The target is a bacteriophage protein from Mycobacteriaceae, or possibly one domain of it.

Target sequence: MLSDLLAGNAPSGFDEYTALTAGAQLRAKRRFDMASAVPWLAAMPNWEYEFEQYARLHSMQCCVLCDAKEFREYTYELPRLRDWVMDREVSEGLRRIALVHRGGRRELQVAFGKKLRYFALRPEQAEV

Starting minibinder: GRAEVEILATGRPPRIVRVEVDARGVAEVELRGRRVRVRLDPRQPVVLARVGDEPFLILVLSLR

Backbone model:
Amino acid sequence: MLSDLLAGNAPSGFDEYTALTAGAQLRAKRRFDMASAVPWLAAMPNWEYEFEQYARLHSMQCCVLCDAKEFREYTYELPRLRDWVMDREVSEGLRRIALVHRGGRRELQVAFGKKLRYFALRPEQAEV
Amino acid sequence: GRAEVEILATGRPPRIVRVEVDARGVAEVELRGRRVRVRLDPRQPVVLARVGDEPFLILVLSLR
Repeated sequence: MLSDLLAGNAPSGFDEYTALTAGAQLRAKRRFDMASAVPWLAAMPNWEYEFEQYARLHSMQCCVLCDAKEFREYTYELPRLRDWVMDREVSEGLRRIALVHRGGRRELQVAFGKKLRYFALRPEQAEV
Repeated sequence: GRAEVEILATGRPPRIVRVEVDARGVAEVELRGRRVRVRLDPRQPVVLARVGDEPFLILVLSLR
């Protein structure tokens, strides 16, 4: 029932319009719950669109923090999101080190306790 | 407590209603003029209910 509706499929006894309406409402609720639990994720570019793509392909987790973790892992394979998410994970204390691309160069981000350090890498060093 | 639910069925317009929820999470929802008792669980955002052979989806929009 729930997985069919989240995937946009009509369960037995319901037409396509009813199933699509229900699915959209369920994904919107799931998105709001995640944004409430992990507000920095909701600040990502095109948040609603990116969440909708994830939610159509991934079953709802029983815990919103587990759902958020699975969503973050989904973004690691997406070049348009990976660096943004990993950068924020370092800032939020979920990751100690990340290598991200900004403005055509690589930056190494490191958390030392509560302090963040940024090390810009030379473009020639980043091309290996 | 209180809940806001959306009721969906084939061939019927969607409607949003607010219902009272008892301490066990049970609410009465009016379907086709009948009171139907449903258990609302925040971990289960959709409930299937039936009146006769007609199925209804009850979406839990909020529960507090």

The site is a largely hydrophobic surface of helices and loops, including target M1, L2, L5, F14, A22 and L26, with polar contacts at G13, D15 and Q25. All structures here are computed, so read every binding effect as a prediction, not a measurement. Substitutions are always in the binder.

## Mutant 1

Problem: Would you expect P14L/P45W/L57V to help the starting design engage the target? Binder P45 rests on target L2 and L26, binder L57 on target M1, L5 and F14, and binder P14 makes no lasting contact.

Solution: No, it should greatly hinder engagement. No reliable pose emerges, but tryptophan may crowd the loop while valine falls short of the hydrophobic patch.

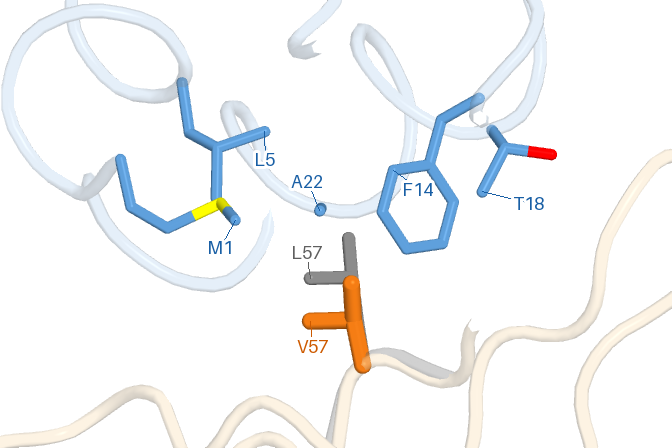
L57V overlaid on the earlier pose, with the old side chain gray, the new one orange and target residues, including M1, L5 and F14, blue. Dashes in these pictures mark polar contacts in a single prediction; the description keeps to bonds found in a majority of the models.

## Mutant 2

Problem: Would P55Q/V60E disrupt binding? Binder P55 lies against target G13 and F14, and binder V60 grazes target K29.

Solution: No, predicted binding looks undisturbed. Binder Q55 stays on target F14 and hydrogen-bonds to the target S12 backbone, while binder E60 meets target K29. These polar contacts may only repay the cost of shedding water. The starting design is retained.

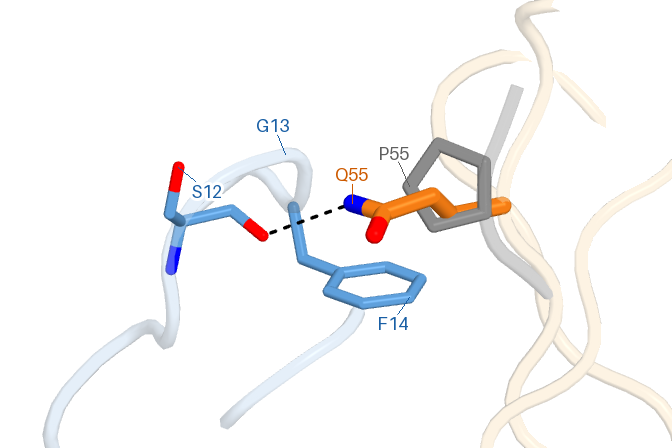
P55Q beside target S12, G13 and F14.

## Mutant 3

Problem: Is R43Q/P45A/L59W harmful or helpful to the complex? Binder R43 brushes target C62, binder P45 contacts target L2 and L26, and binder L59 sits against target A22, Q25 and L26.

Solution: Very harmful, by prediction. The pose is uncertain; alanine may sacrifice proline's rigidity, and tryptophan may not fit against the target helix.

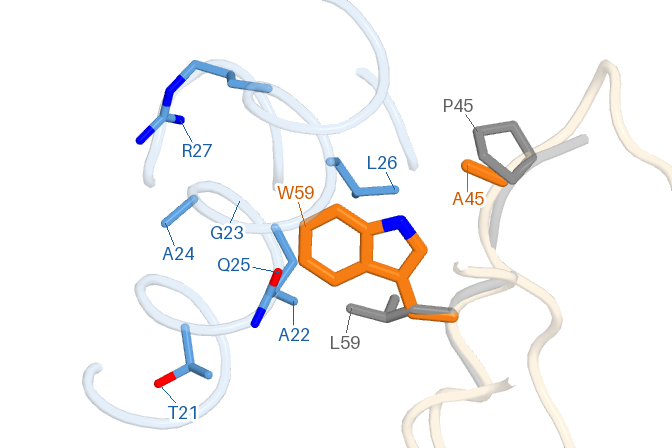
L59W and P45A overlaid on the earlier pose near target A22, Q25 and L26.

## Mutant 4

Problem: Is P55N/L59R predicted to improve on the best design so far? Binder P55 covers target G13 and F14, and binder L59 meets target A22, Q25 and L26.

Solution: No, it is a large predicted step backward, without a dependable pose. Arginine would bring charge onto a mostly nonpolar surface, although the asparagine may share the blame.

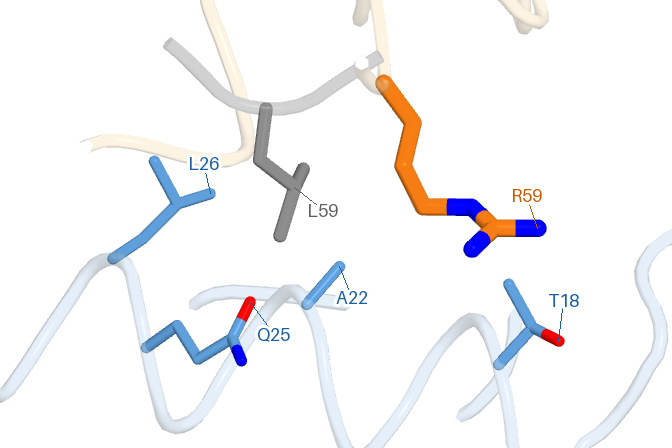
L59R with target A22, Q25 and L26.

## Mutant 5

Problem: Would you expect A9I/P45I to help engagement? Both are loop positions: binder A9 lightly touches target F14 and T18, and binder P45 nestles against target L2 and L26.

Solution: No, it should hinder engagement severely. The binder cannot be placed with confidence. Branched isoleucine may crowd or reshape either loop.

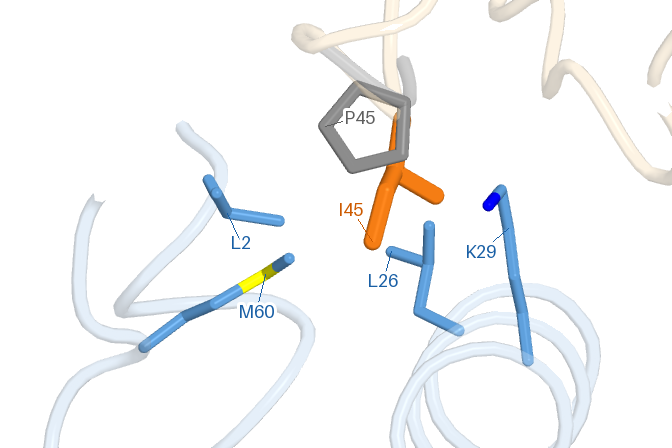
P45I overlaid on the earlier pose near target L2 and L26.

## Mutant 6

Problem: Would E30D/L48I/L59V disrupt binding? Binder L48 contacts target M1 and F14, binder L59 contacts target A22, Q25 and L26, and binder E30 has no regular target partner.

Solution: Yes, predicted binding is badly disrupted, and the pose is unresolved. Both leucine replacements remain hydrophobic, suggesting that shape matters, though E30D could also affect the fold.

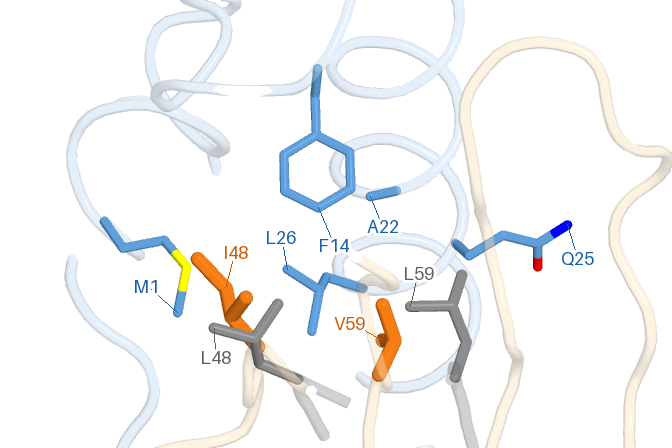
L59V and L48I with target M1, F14, Q25 and L26.

## Mutant 7

Problem: Is L48Y/V60T harmful or helpful? Binder L48 leans on target M1 and F14, while binder V60 just reaches target K29.

Solution: Harmful to the modelled complex. The new contacts are uncertain, but tyrosine's ring and hydroxyl may suit this nonpolar spot less well than leucine. The threonine's part cannot be separated.

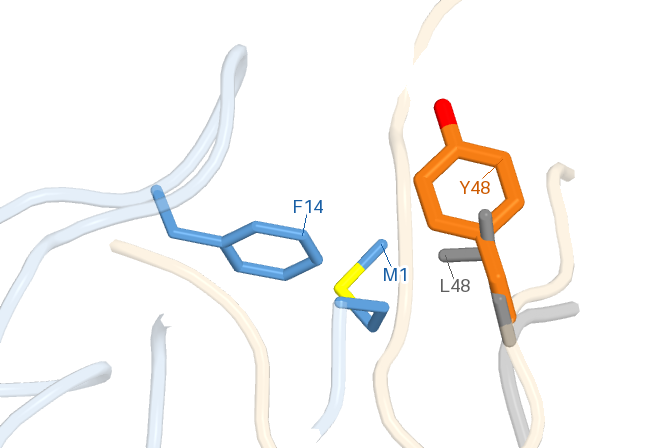
L48Y beside target M1 and F14.

## Mutant 8

Problem: Is L48M/L59V predicted to be an improvement? Binder L48 touches target M1 and F14, and binder L59 touches target A22, Q25 and L26.

Solution: No, it is a computed step backward, with no trustworthy pose. Flexible methionine and shorter valine may fit less snugly than the leucines.

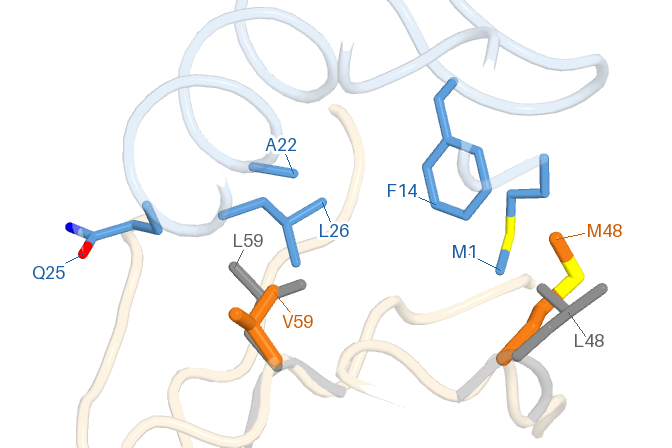
L59V and L48M with target M1, F14, Q25 and L26.

## Mutant 9

Problem: Would you expect E6A/L48V/L57K to help? Binder E6 hydrogen-bonds to target Q25. Binder L48 and L57 share target M1 and F14, with L57 also reaching target L5.

Solution: No, engagement should suffer greatly. No clear pose is found, but alanine cannot keep the side-chain hydrogen bond, valine has less reach, and lysine would probably bury a charge.

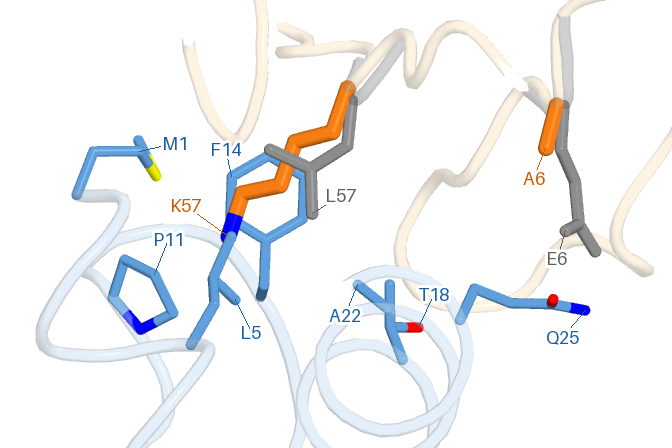
L57K and E6A overlaid on the earlier pose near target L5, F14 and Q25.

## Mutant 10

Problem: Would T10N/V47A disrupt binding? In a loop, binder T10 hydrogen-bonds to the backbone of target G13 and D15. Binder V47, on a strand, makes no persistent target contact.

Solution: No, it enhances predicted binding, and both substitutions are carried forward. Binder N10 keeps those bonds, adds one to target T18 and lies against target F14 and D15. Its amide, both donor and acceptor, seems well suited to this polar edge. Binder A47 stays off the interface, though an indirect contribution is possible.

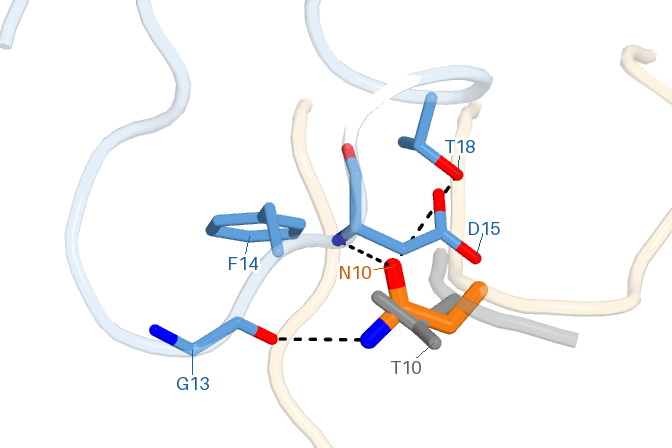
T10N with target G13, F14, D15 and T18.

## Mutant 11

Problem: Is L48N/L59N harmful or helpful to this new complex? Binder L48 still covers target M1 and F14, and binder L59 covers target A22, Q25 and L26.

Solution: It is predicted to be very harmful, leaving no convincing pose. Small polar amides probably cannot replace the leucines' hydrophobic packing, and asparagine also tends to destabilize strands.

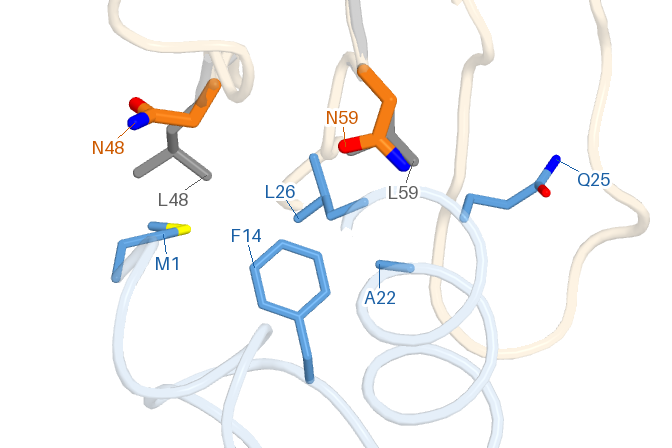
L59N and L48N overlaid on the earlier pose near target F14, A22 and L26.

## Mutant 12

Problem: Is L48F/V60W predicted to beat the best design so far? Binder L48 rests on target M1 and F14, and binder V60 skims target K29.

Solution: No, the prediction is a step backward. Both aromatic rings merely keep the old partners, while binder P45 loses a contact with target M60. The extra bulk may shift the binder.

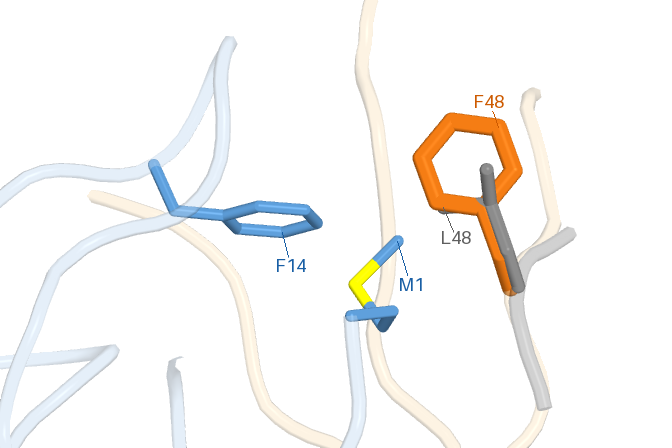
L48F beside target M1 and F14.

## Mutant 13

Problem: Would you expect L8Q/N10P/L48D to aid engagement? Binder L8 contacts target T21 and A22, binder N10 hydrogen-bonds to target G13, D15 and T18, and binder L48 meets target M1 and F14.

Solution: No, it should hinder engagement sharply. Placement is uncertain, but proline cannot supply the amide's hydrogen bonds, and glutamine and aspartate likely spoil nonpolar contacts.

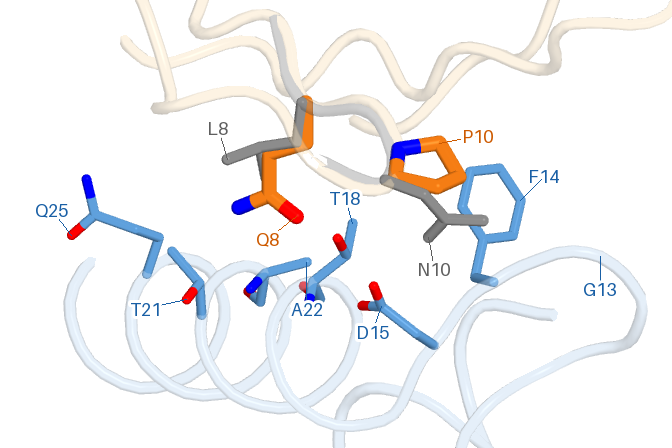
N10P and L8Q overlaid on the earlier pose near target D15, T18 and T21.

## Mutant 14

Problem: Would L8A/L48W/L57W disrupt binding? Binder L8 sits on target T21 and A22, while binder L48 and L57 together cover target M1, L5 and F14.

Solution: Yes, computed binding is severely disrupted, with no settled pose. The tryptophans may overfill the space around target F14, while alanine may leave a gap.

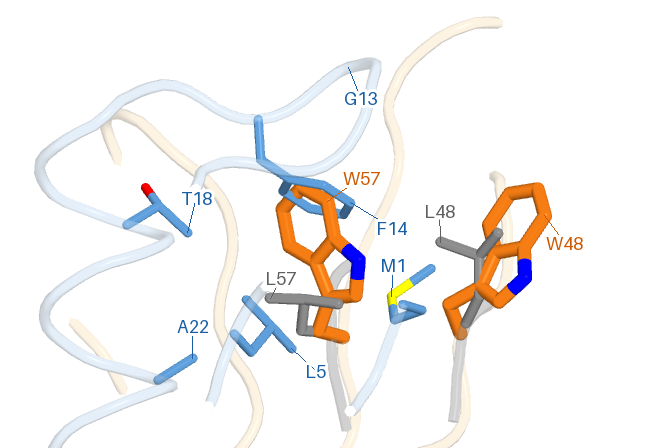
L57W and L48W overlaid on the earlier pose near target M1, L5 and F14.

## Mutant 15

Problem: Is E6L/N10A/P55V harmful or helpful? Binder E6 hydrogen-bonds to target Q25, and binder N10 to target G13, D15 and T18. Binder P55 rests on target G13 and F14.

Solution: Strongly harmful in the prediction. The pose is unreliable, but none of the new side chains can hydrogen-bond, so losing polar anchors is a plausible cause.

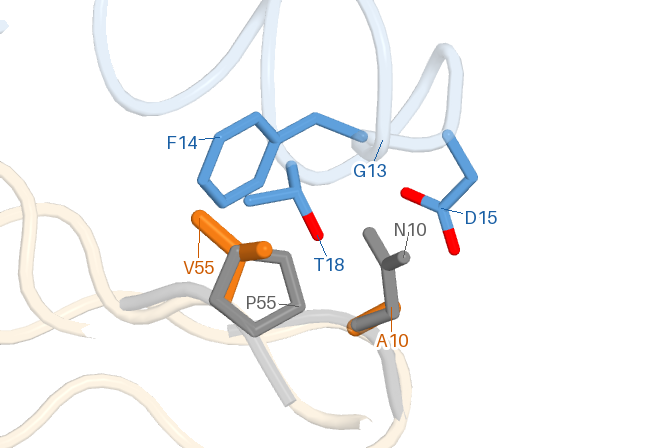
N10A and P55V overlaid on the earlier pose near target G13, F14, D15 and T18.

## Mutant 16

Problem: Is P42Y/L61D/L63R predicted to be an improvement? All three lie in binder loops. Binder P42 and L63 have no stable target contact, and binder L61 only grazes target K29.

Solution: Yes, it is a large predicted improvement and becomes the best design so far. Binder Y42 settles against target D33, M60, Q61, C63, V64 and D67, hydrogen-bonding to the last. Binder D61 and R63 make no lasting contact.

Elsewhere, binder R43, V46 and V60 gain packing against target C62, L26 and K29, respectively, while binder L48 loses target M1 and binder P55 loses target G13. Tyrosine plausibly extends the interface, its ring covering new surface and its hydroxyl meeting a carboxylate, but no mutant separates the three substitutions.

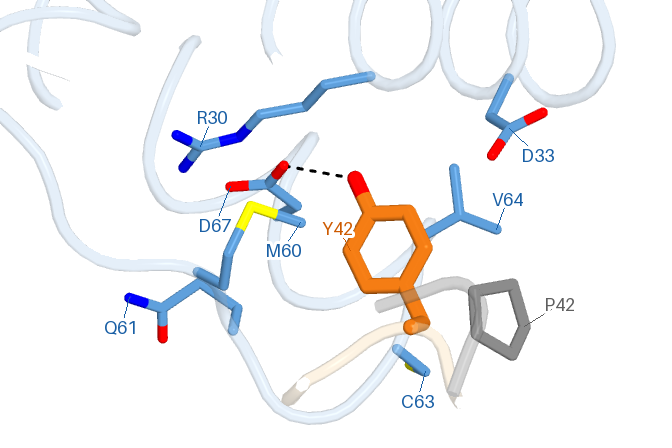
P42Y near target D33, M60, V64 and D67, with the old binder overlaid on the new pose.

## Mutant 17

Problem: Would you expect R43F/P45V/V46I to help? Binder R43 contacts target Q61 and C62, binder P45 contacts target L2, L26 and M60, and binder V46 contacts target M1, L2, L5 and L26.

Solution: No, it should greatly weaken engagement. Binder F43 keeps only target C62, binder V45 meets target L26 and K29, and binder I46 scarcely touches the old partners. Binder Y42 also loses target M60, C63 and V64, suggesting that this segment positions the tyrosine.

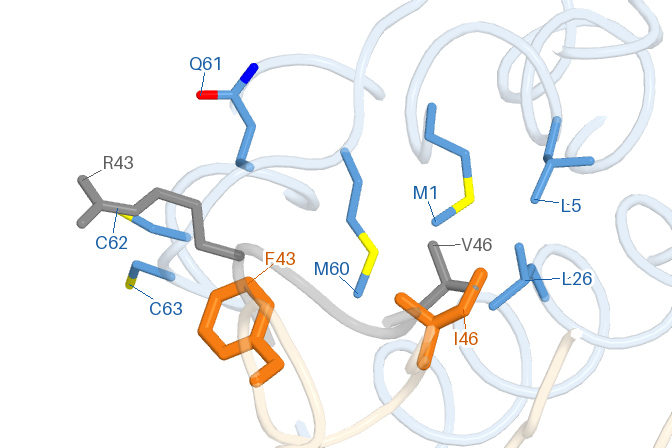
V46I and R43F with target L5, L26, Q61 and C62.

## Mutant 18

Problem: Would L8M/L59V disrupt binding? Binder L8 lies on target T21 and A22, and binder L59 on target Q25 and L26.

Solution: Yes, predicted binding is weakened. Both new residues keep the same partners, and the binder V60 backbone even gains a hydrogen bond to target Q25, so the contacts do not explain the loss.

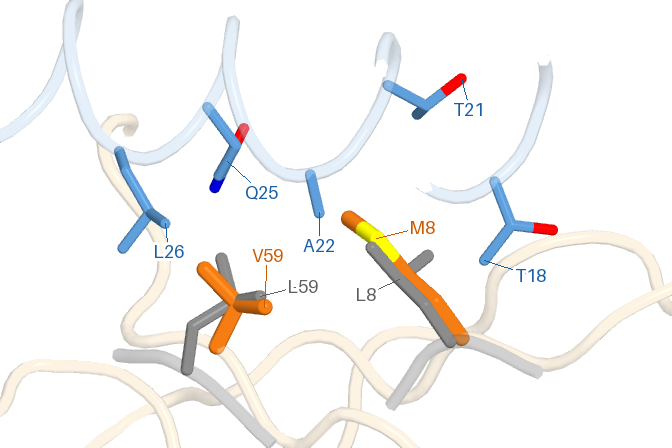
L8M and L59V with target T21, A22, Q25 and L26.

## What the target wants

The best design overall is mutant 16, carrying T10N/P42Y/V47A/L61D/L63R. It is predicted to bind far better than the start, with a confidently modelled interface.

Final sequence: GRAEVEILANGRPPRIVRVEVDARGVAEVELRGRRVRVRLDYRQPVALARVGDEPFLILVDSRR

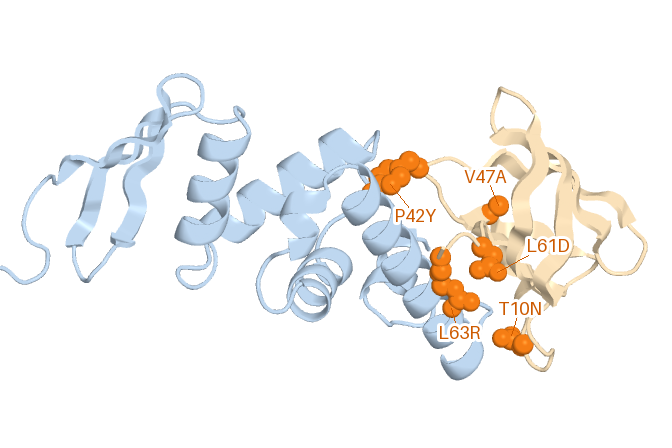
The final complex, with the target pale blue, the binder pale orange and side chains that differ from the start as orange spheres.

The predictions favor a central surface of medium-sized aliphatic side chains: binder L8 and L59 along the target helix from T21 to L26, and binder V46, L48 and L57 over target M1, L2, L5 and F14. They also favor keeping proline at binder position 45, whereas binder positions 55 and 60 accept glutamine and glutamate together.

Around this center, the favored design has loop residues that both pack and hydrogen-bond: binder N10 at target G13, D15 and T18, and binder Y42 at the target patch around M60 and D67.

The predictions argue against putting charged, polar or aromatic residues in place of the central leucines, and against removing the hydrogen-bonding side chains nearby. Even conservative replacements there appear only in poorer mutants. Because every mutant combines substitutions, these preferences for individual positions remain inferences.